Designing a minibinder against a methionine-rich site on a Rotaria Apple domain protein

A surface rich in methionine poses an awkward chemical problem. Its side chains offer plenty of nonpolar area to bury, but they are flexible and supply few directional interactions to hold a partner in register. This site, on an Apple domain-containing protein from an unclassified Rotaria, combined a methionine-rich strand, a helix bearing both oily and polar side chains, and nearby loops.

The target sequence, possibly one domain of the full protein: MMMLLMVDSEFQYLNLSSQPLATNTVTNIRQCQMMCVIQEQCRTINFHESTNQCELFADTPGNGGVISTRFGTKAMVTIDGTRIPAG

The starting minibinder, 94 residues long: RRRRLRRLARRARGLLKRLLRSGVDPRALRRVYRQIKRLLRRLGINMRVGMLKVEDDDDFVFIVALYDPDGRDEVILAFVFDGDRFVDLFVRLR

A model of the two together, with the target as the first chain:
């Protein structure tokens, strides 16, 4: 799977009822990335540097959510069609 | 099993280092995936393989995670590369 890192950015659902796949406290951004790679449904992550919170999402920007500016957060978004393996 | 995991870690790292020197695109990732799965089968190790490339302007990080198929989603081994340079091995992440 290939992702684009977006500095000072946060993924947010347009529908406020929508929830992340998971929210976890991690020790660093690499753990957040690893949690996404092993979660088959994961497509987008937010890593909040001040709190070490890692949020996993099943959706990408333009598909139920948007990217907003948020200093101290890194968003990482799957490049469409790059998830391996499909099954 | 522990001896097989050490052999897996050494062989997988060497394989990944060589393949990453030729570039990291979707076709290359599929070749790496197949070769790692073949290695796992040869060693009698039943693990899933997750692969992630994270791009940032001029740089990238590449991660290969081997994890338990039986539903706990625990990473057993993870190989971290900064470009083509191996920089970290994580063992048994939560």
């Amino acid at each position: 799977m290939m992702m684009l890192l977006m500095v000072d950015s946060e993924f947010q659902y347009l529908n406020l009822s929508s929830q992340p796949l998971a929210t976890n406290t991690v020790t660093n951004i690499r753990q957040c990335q690893m949690m996404c790679v092993i979660q088959e449904q994961c497509r987008t992550i937010n890593f909040h540097e001040s709190t070490n919170q890692c949020e996993l999402f099943a959706d990408t920007p333009g598909n139920g959510g948007v990217i907003s500016t948020r200093f101290g957060t890194k968003a990482m978004v799957t490049i469409d069609g790059t998830r391996i393996p499909a099954g | 099993r522990r001896r097989r995991l050490r052999r897996l870690a050494r062989r997988a790292r060497g394989l990944l280092k060589r393949l990453l020197r030729s570039g990291v695109d979707p076709r290359a990732l599929r070749r790496v995936y197949r070769q790692i799965k073949r290695l796992l089968r040869r060693l009698g190790i039943n693990m899933r393989v997750g692969m992630l490339k994270v791009e940032d302007d001029d740089d990238f990080v590449f991660i290969v995670a081997l994890y338990d198929p039986d539903g706990r989603d625990e990473v057993i081994l993870a190989f971290v590369f900064d470009g083509d340079r191996f920089v970290d091995l994580f063992v048994r992440l939560r």

Every structure and every shift in binding described here came from prediction, and none was measured.

In the starting model, the binder's first strand lay alongside the target's N-terminal strand, with binder Met51, Lys53 and Glu55 forming backbone hydrogen bonds to it. Binder Leu52 reached between that strand and the target helix. The rest of the binder's sheet covered the helix around target Arg30, Gln33, Met34 and Ile38, while the binder's second helix rested on target Met2 and Ile84. A script chose the substitutions and applied each set to the running best, initially the starting design.

1. The first variant combined p.Leu52Glu with p.Asp56Arg and was expected to be a far weaker binder than the start. Binder Leu52 had nestled among target Met1, Met3, Gln33 and Val37, and Asp56, further along the same strand, had rested on target Leu5. The variant could not be placed reliably on the target. Burying a carboxylate among mostly nonpolar groups is costly, which makes Glu52 a plausible cause, although the arginine may have contributed.

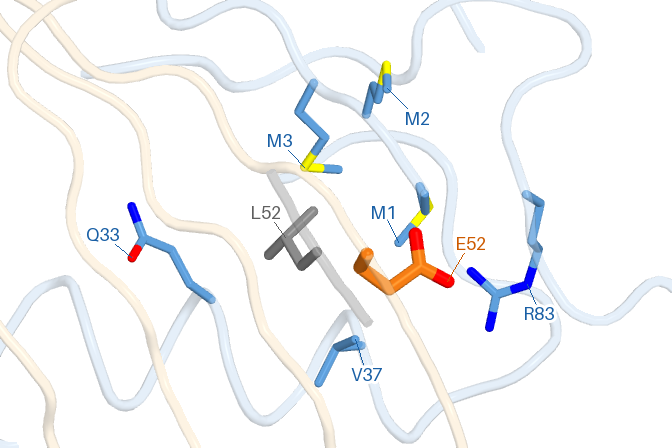
The p.Leu52Glu substitution overlaid on the earlier pose, with the old side chain in gray, the new one in orange and target residues, including Met1, Met3, Gln33 and Val37, in blue. Each close-up shows one of several predicted models, with close polar atoms joined by dashes; the text follows the consensus of the predictions, so the two can differ.

2. Pairing p.Leu52Lys with p.Arg94Ala was strongly disfavored by the calculation. Binder Arg94, in the fourth strand, had only grazed target Met35, so suspicion fell mainly on the loss of the well-packed leucine. No dependable complex emerged to show new contacts, but a positive charge appeared to suit this recess no better than a negative one.

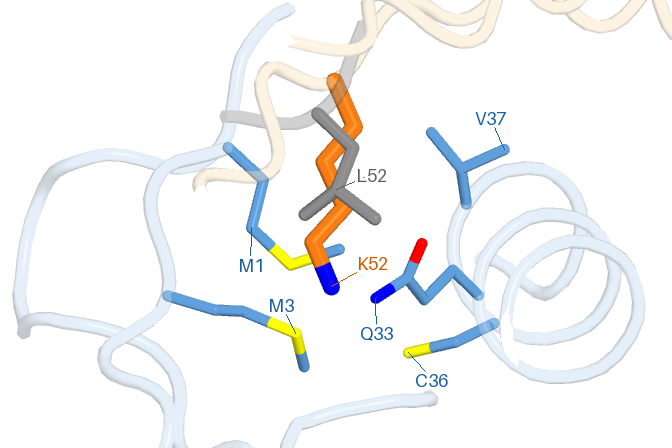
The p.Leu52Lys substitution on the earlier pose, beside target Met1, Met3, Gln33 and Val37.

3. A variant carrying p.Pro26Ile, p.Arg30Val, p.Lys53Trp and p.Glu55Ile underperformed in silico. On the binder's first strand, Trp53 and Ile55 preserved the backbone hydrogen bonds, and the tryptophan lay against target Met2 as the lysine had. In the binder's second helix, Val30 brushed target Ile84 just as the arginine had, but Ile26 only skimmed target Met2 and Thr82, whereas proline had sat firmly on Met2. That looser fit may explain the decline, though no substitution was tested alone.

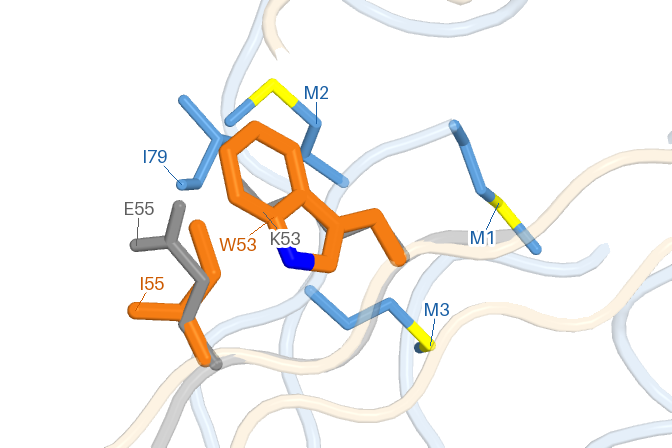
The p.Glu55Ile and p.Lys53Trp substitutions with target Met1, Met2, Met3 and Ile79.

4. Together, p.Ile63Leu and p.Asp73Glu were predicted to be severely damaging. Binder Ile63, in the second strand, had pressed against target Gln33 and Met34, while the binder's loop residue Asp73 had made glancing contact with target Ile38. Both substitutions conserved chemical character, yet the model no longer settled on a binding arrangement. The old contacts did not explain so large an effect.

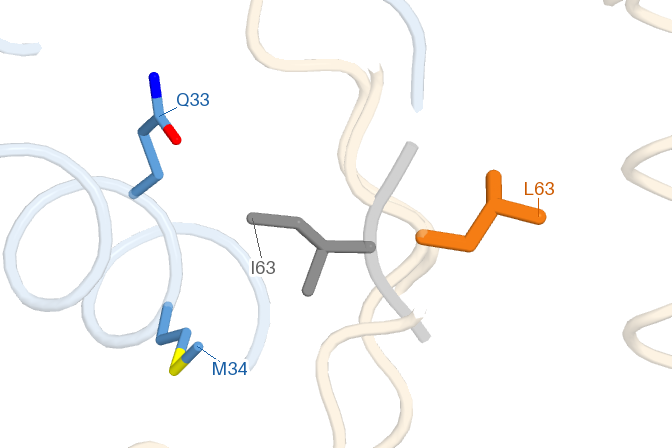
The p.Ile63Leu substitution superimposed on the earlier pose, near target Gln33 and Met34.

5. The calculation heavily disfavored the combination of p.Lys53Arg, p.Glu55Lys, p.Phe90Tyr and p.Leu93Glu. Binder positions 53 and 55 had paired with the target strand, while in the binder's fourth strand Phe90 had covered target Arg30 and Met34, and Leu93 had also touched Met34. The new geometry was too uncertain to read. A charged glutamate beside that methionine was one possible liability among several.

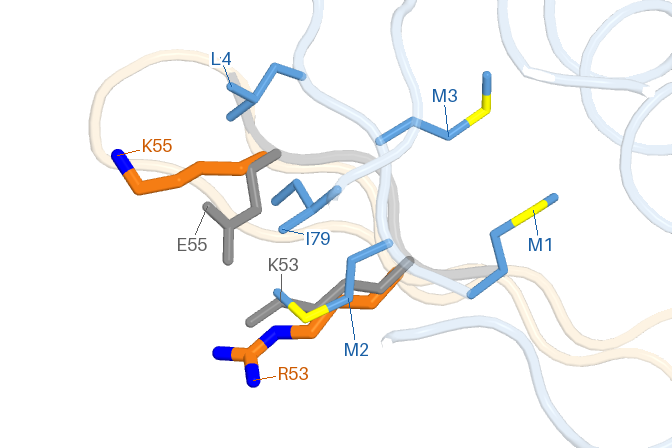
The p.Glu55Lys and p.Lys53Arg substitutions with target Met1, Met2, Met3, Leu4 and Ile79.

6. The substitutions p.Glu55Leu and p.Gly71Arg were predicted to be tolerated, leaving binding about the same. Binder Leu55 kept the backbone hydrogen bonds to target Met3 and Leu5 and added contact with target Met2. Binder position 71, in a loop, stayed out of steady contact as either residue. Position 55 seemed to work mainly through its backbone, and with no gain the starting design remained the running best.

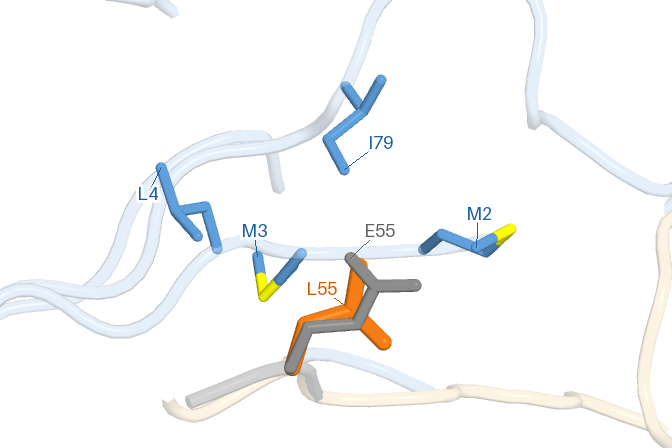
The p.Glu55Leu substitution with target Met2, Met3, Leu4 and Ile79.

7. With p.Lys53Asn and p.Tyr67Leu, the design was expected to be a much weaker binder. Binder Lys53 had bonded to the backbone of target Met1 and Met3 and leaned on Met2, while Tyr67, in the binder's second strand, had covered target Ile38. No trustworthy placement was found afterward. Asparagine is a poor strand former and leucine has less reach than tyrosine, so either could have loosened the fit.

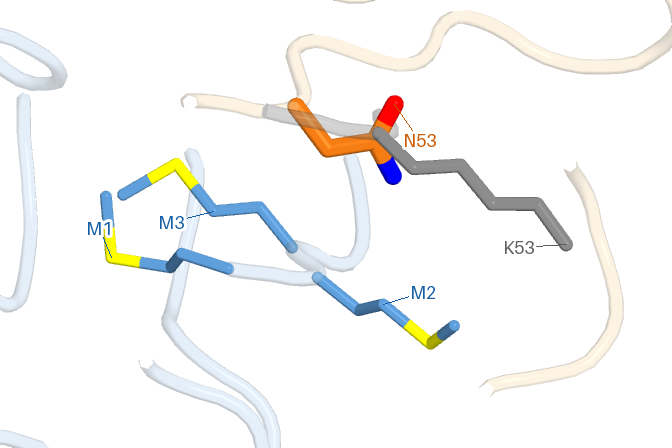
The p.Lys53Asn substitution laid over the earlier pose, alongside target Met1, Met2 and Met3.

8. Next came p.Leu52Ile, p.Glu55Gln, p.Tyr67Asp and p.Phe90Tyr, a set that underperformed badly in silico. The resulting complex was too doubtful to assign contacts. Isoleucine branches closer to the backbone than leucine and may have fitted poorly between target Met3 and Val37, while aspartate replaced the ring on target Ile38 with a short, charged group. Neither effect could be separated from those at binder positions 55 and 90.

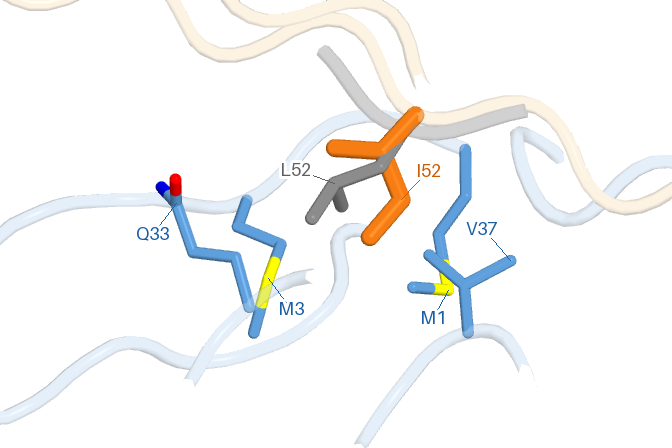
The p.Leu52Ile substitution among target Met1, Met3, Gln33 and Val37.

9. Combining p.Leu52Phe with p.Lys53Ile was predicted to be highly damaging. These neighbors on the binder's first strand had together gripped target Met1, Met2 and Met3, and the variant had no convincing binding mode. Both new side chains were hydrophobic, so oiliness alone was apparently insufficient. A rigid phenyl ring may have been too bulky for the space that leucine had filled.

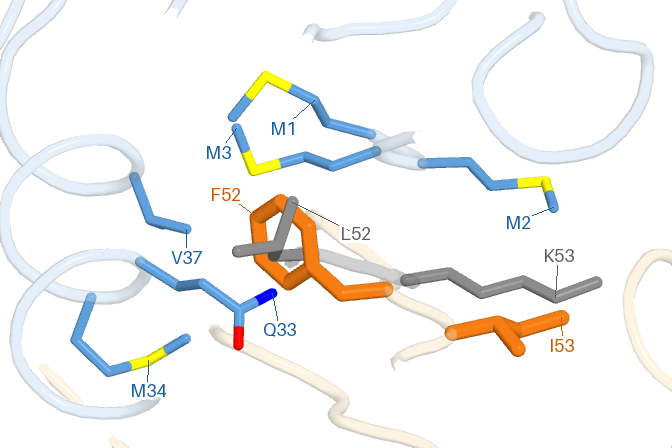
The p.Leu52Phe and p.Lys53Ile substitutions with target Met1, Met2, Met3, Gln33, Met34 and Val37.

10. The pair p.Leu29Thr and p.Leu52Phe was also sharply disfavored by the calculation. Binder Leu29, in the second helix, had lain against target Met2 and Ile84, and threonine offered less nonpolar surface. Again the binder's position was unresolved. Seeing Phe52 in another such variant strengthened the case against it without isolating it.

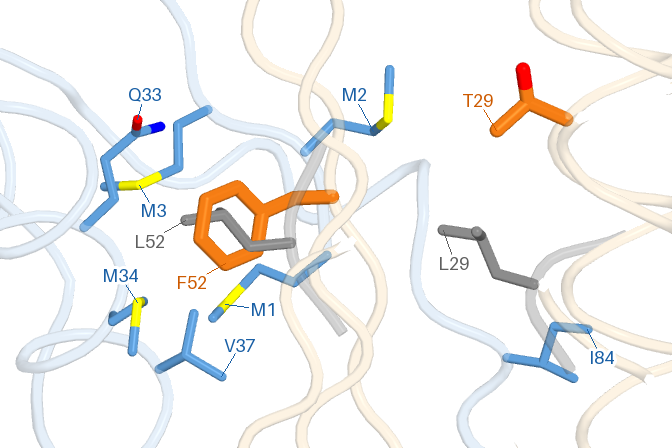
The p.Leu52Phe and p.Leu29Thr substitutions with target residues including Met1, Met2, Met3, Val37 and Ile84.

11. With p.Lys53Leu and p.Asp56Glu, the design was expected to be a stronger binder, and it became the running best. Binder Leu53 retained the backbone bonds to target Met1 and Met3 and gave target Met2 an uncharged partner. Binder Glu56 still touched target Leu5 but also formed a salt bridge with target Arg30 and a hydrogen bond to target Gln33, probably because glutamate reaches one methylene further than aspartate. The binder shifted as well, bringing its Pro26, Leu29 and Ala65 onto target Thr82, Met1 and Met34, respectively. Binder Glu55 lost its backbone bonds, and binder Val54 left target Met76. The new polar contacts offered an appealing explanation, but the credit belonged to the pair, and both were carried forward.

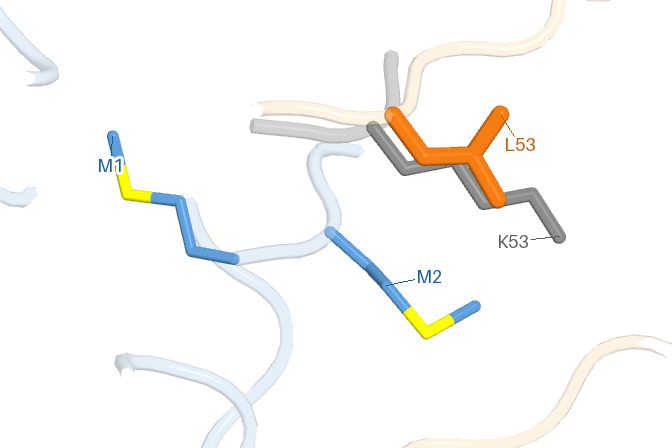
The p.Lys53Leu substitution beside target Met1 and Met2.

12. Adding p.Leu29Lys, p.Leu52Met, p.Tyr67His and p.Arg92Asp gave a variant that greatly underperformed the new running best in silico. Binder Leu29 and Leu52 had both contacted target Met1, binder Tyr67 had rested on target Ile38, and binder Arg92 had just reached target Thr27 and Gln31. No reliable arrangement replaced these contacts. Lysine and histidine brought polarity to nonpolar partners, and flexible methionine may not have reproduced leucine's shape.

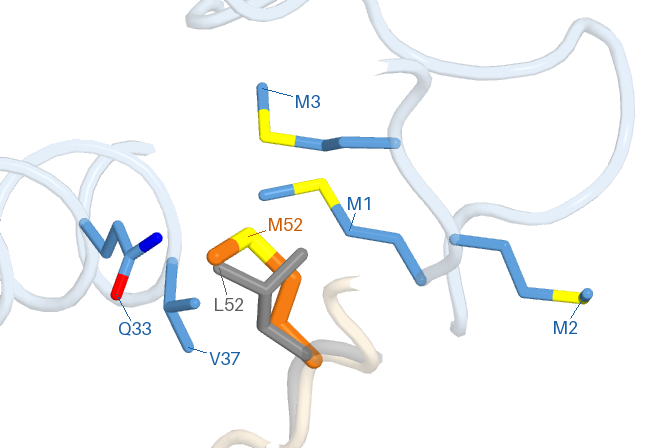
The p.Leu52Met substitution on the earlier pose, with target Met1, Met2, Met3, Gln33 and Val37.

13. The set p.Arg30Phe, p.Ala65Gly, p.Ala78Leu and p.Arg92Leu was predicted to be very damaging. The binder's own Arg30 had lain on target Ile84, its Ala65 on target Met34 and its Ala78 on target Arg30, with its Arg92 at the fringe. The model gave no credible complex. Glycine may have destabilized the binder's second strand, or leucine may have crowded a place in the third where alanine fitted.

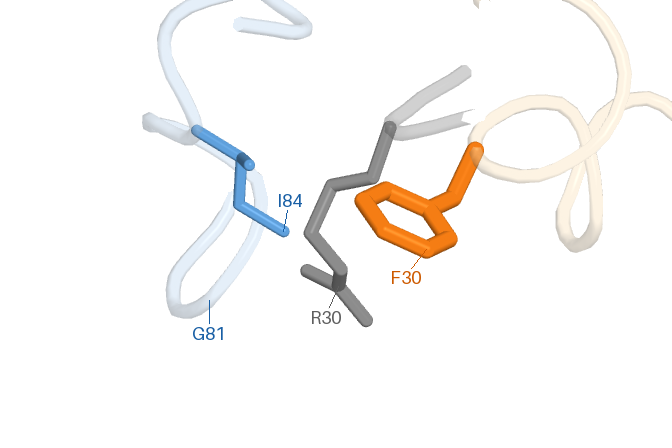
The binder substitution p.Arg30Phe near target Gly81 and Ile84.

14. A variant with p.Gly50Ala, p.Ile63Leu, p.Phe90Tyr and p.Arg94Tyr was favored by the calculation, and all four passed into the running best. Binder Ala50 settled against target Val37, which glycine had scarcely reached. Binder Leu63 lay on target Arg30 and Met34, whereas isoleucine had contacted Gln33. Binder positions 90 and 94 had lacked steady contacts in the previous running best, but Tyr90 now hydrogen-bonded to target Asn28 and leaned on target Arg30, and Tyr94 covered target Gln31. Binder Ile76 also met target Arg30, while binder Leu29 left target Met1. Broader coverage of the helix probably helped, with tyrosine's ring and hydroxyl suiting its polar end. Leu63 and Tyr90 had both appeared in disfavored variants, so their value may have depended on the accompanying substitutions or the shifted pose.

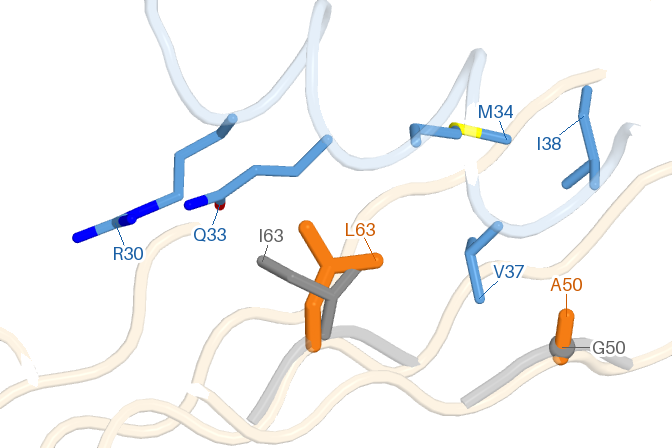
The p.Ile63Leu and p.Gly50Ala substitutions with target Arg30, Gln33, Met34, Val37 and Ile38.

15. Introducing p.Met51Gln and p.Leu53Lys was expected to make a far weaker binder. Both binder positions had hydrogen-bonded to the target strand's backbone, with Leu53 also against target Met2, and the variant could not be positioned with any certainty. Lys53 had supported the same pairing in the starting design, which pointed tentatively toward the glutamine.

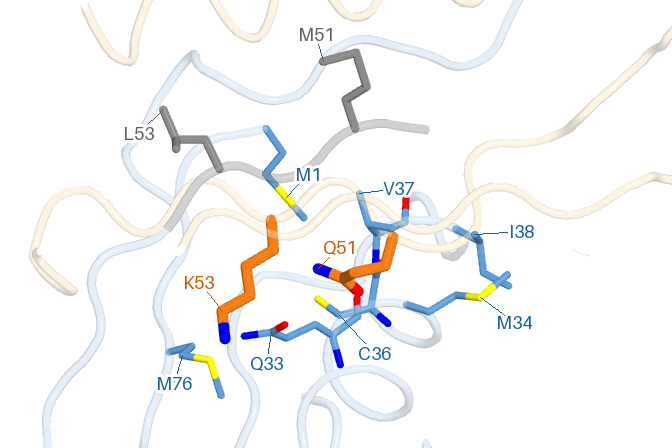
The p.Leu53Lys and p.Met51Gln substitutions overlaid on the earlier pose, with target residues including Met1, Met34, Val37 and Ile38.

16. When p.Met51Gln was paired with p.Val80Ile instead, the calculation again strongly disfavored the result. Binder Val80, in the third strand, had made no lasting target contact, and the variant lacked a well-defined complex. The shared glutamine was therefore the likelier cause. The backbone bond from binder Met51 to target Met1 did not explain this, since glutamine can form it too.

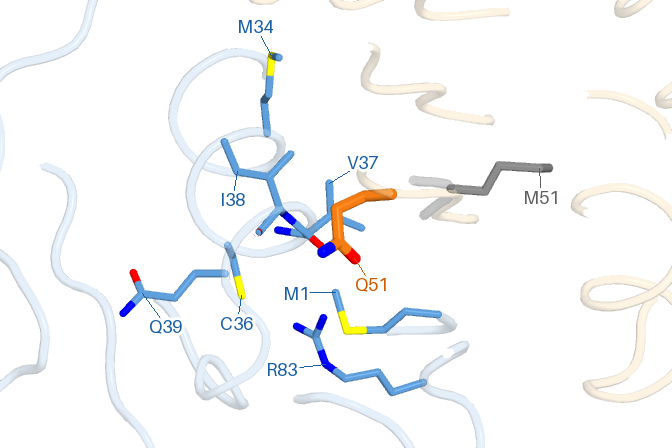
The p.Met51Gln substitution on the earlier pose, near target Met1, Met34, Val37 and Ile38.

17. The combination of p.Val49Leu and p.Glu74Ala underperformed by a wide margin in silico. Binder Val49, in the first strand, had not consistently touched the target, whereas Glu74, in the third, had rested against target Met34. New contacts could not be read reliably. Trimming the glutamate may have uncovered that methionine, or the leucine may have disturbed the binder's own fold.

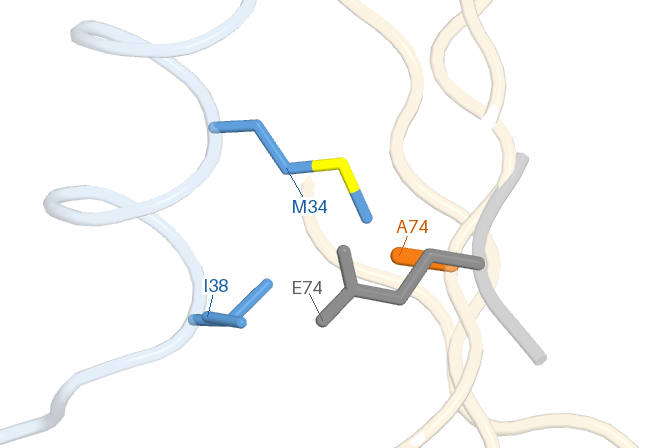
The p.Glu74Ala substitution superimposed on the earlier pose, beside target Met34 and Ile38.

The best design overall was variant 14, which carried p.Gly50Ala, p.Lys53Leu, p.Asp56Glu, p.Ile63Leu, p.Phe90Tyr and p.Arg94Tyr. It was expected to be a far stronger binder than the start, and its interface was modelled with confidence.

Its sequence: RRRRLRRLARRARGLLKRLLRSGVDPRALRRVYRQIKRLLRRLGINMRVAMLLVEEDDDFVFLVALYDPDGRDEVILAFVFDGDRFVDLYVRLY

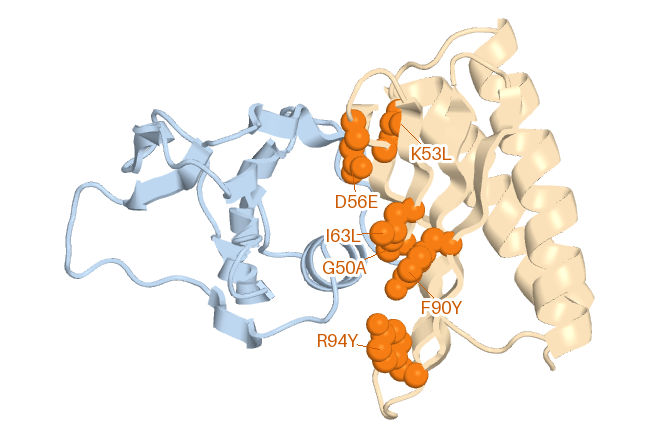
The whole final complex, with the target in pale blue, the binder in pale orange and side chains that differ from the start as orange spheres.

For this target, the predictions favored a binder that paired with the N-terminal strand and spread its sheet over the helix. Binder Met51 and Leu53 supplied the backbone pairing, Leu52 filled the recess between target Met1, Met3, Gln33 and Val37, and Glu56 offered an acid long enough to reach target Arg30 and Gln33. The favored sheet had small side chains at binder positions 50 and 65, aliphatic ones at 61, 63 and 76, Glu74 against target Met34, and tyrosines at 67, 90 and 94. Binder Pro26, Arg30 and Tyr33 covered target Met2, Thr82 and Ile84.

The predictions argued against replacing binder Leu52, even with another hydrophobic residue, against glutamine at position 51, and against swapping nonpolar contacts for charged groups. Every variant carried several substitutions, however, so these preferences remained inferences, and a residue disfavored in one combination could still belong in another.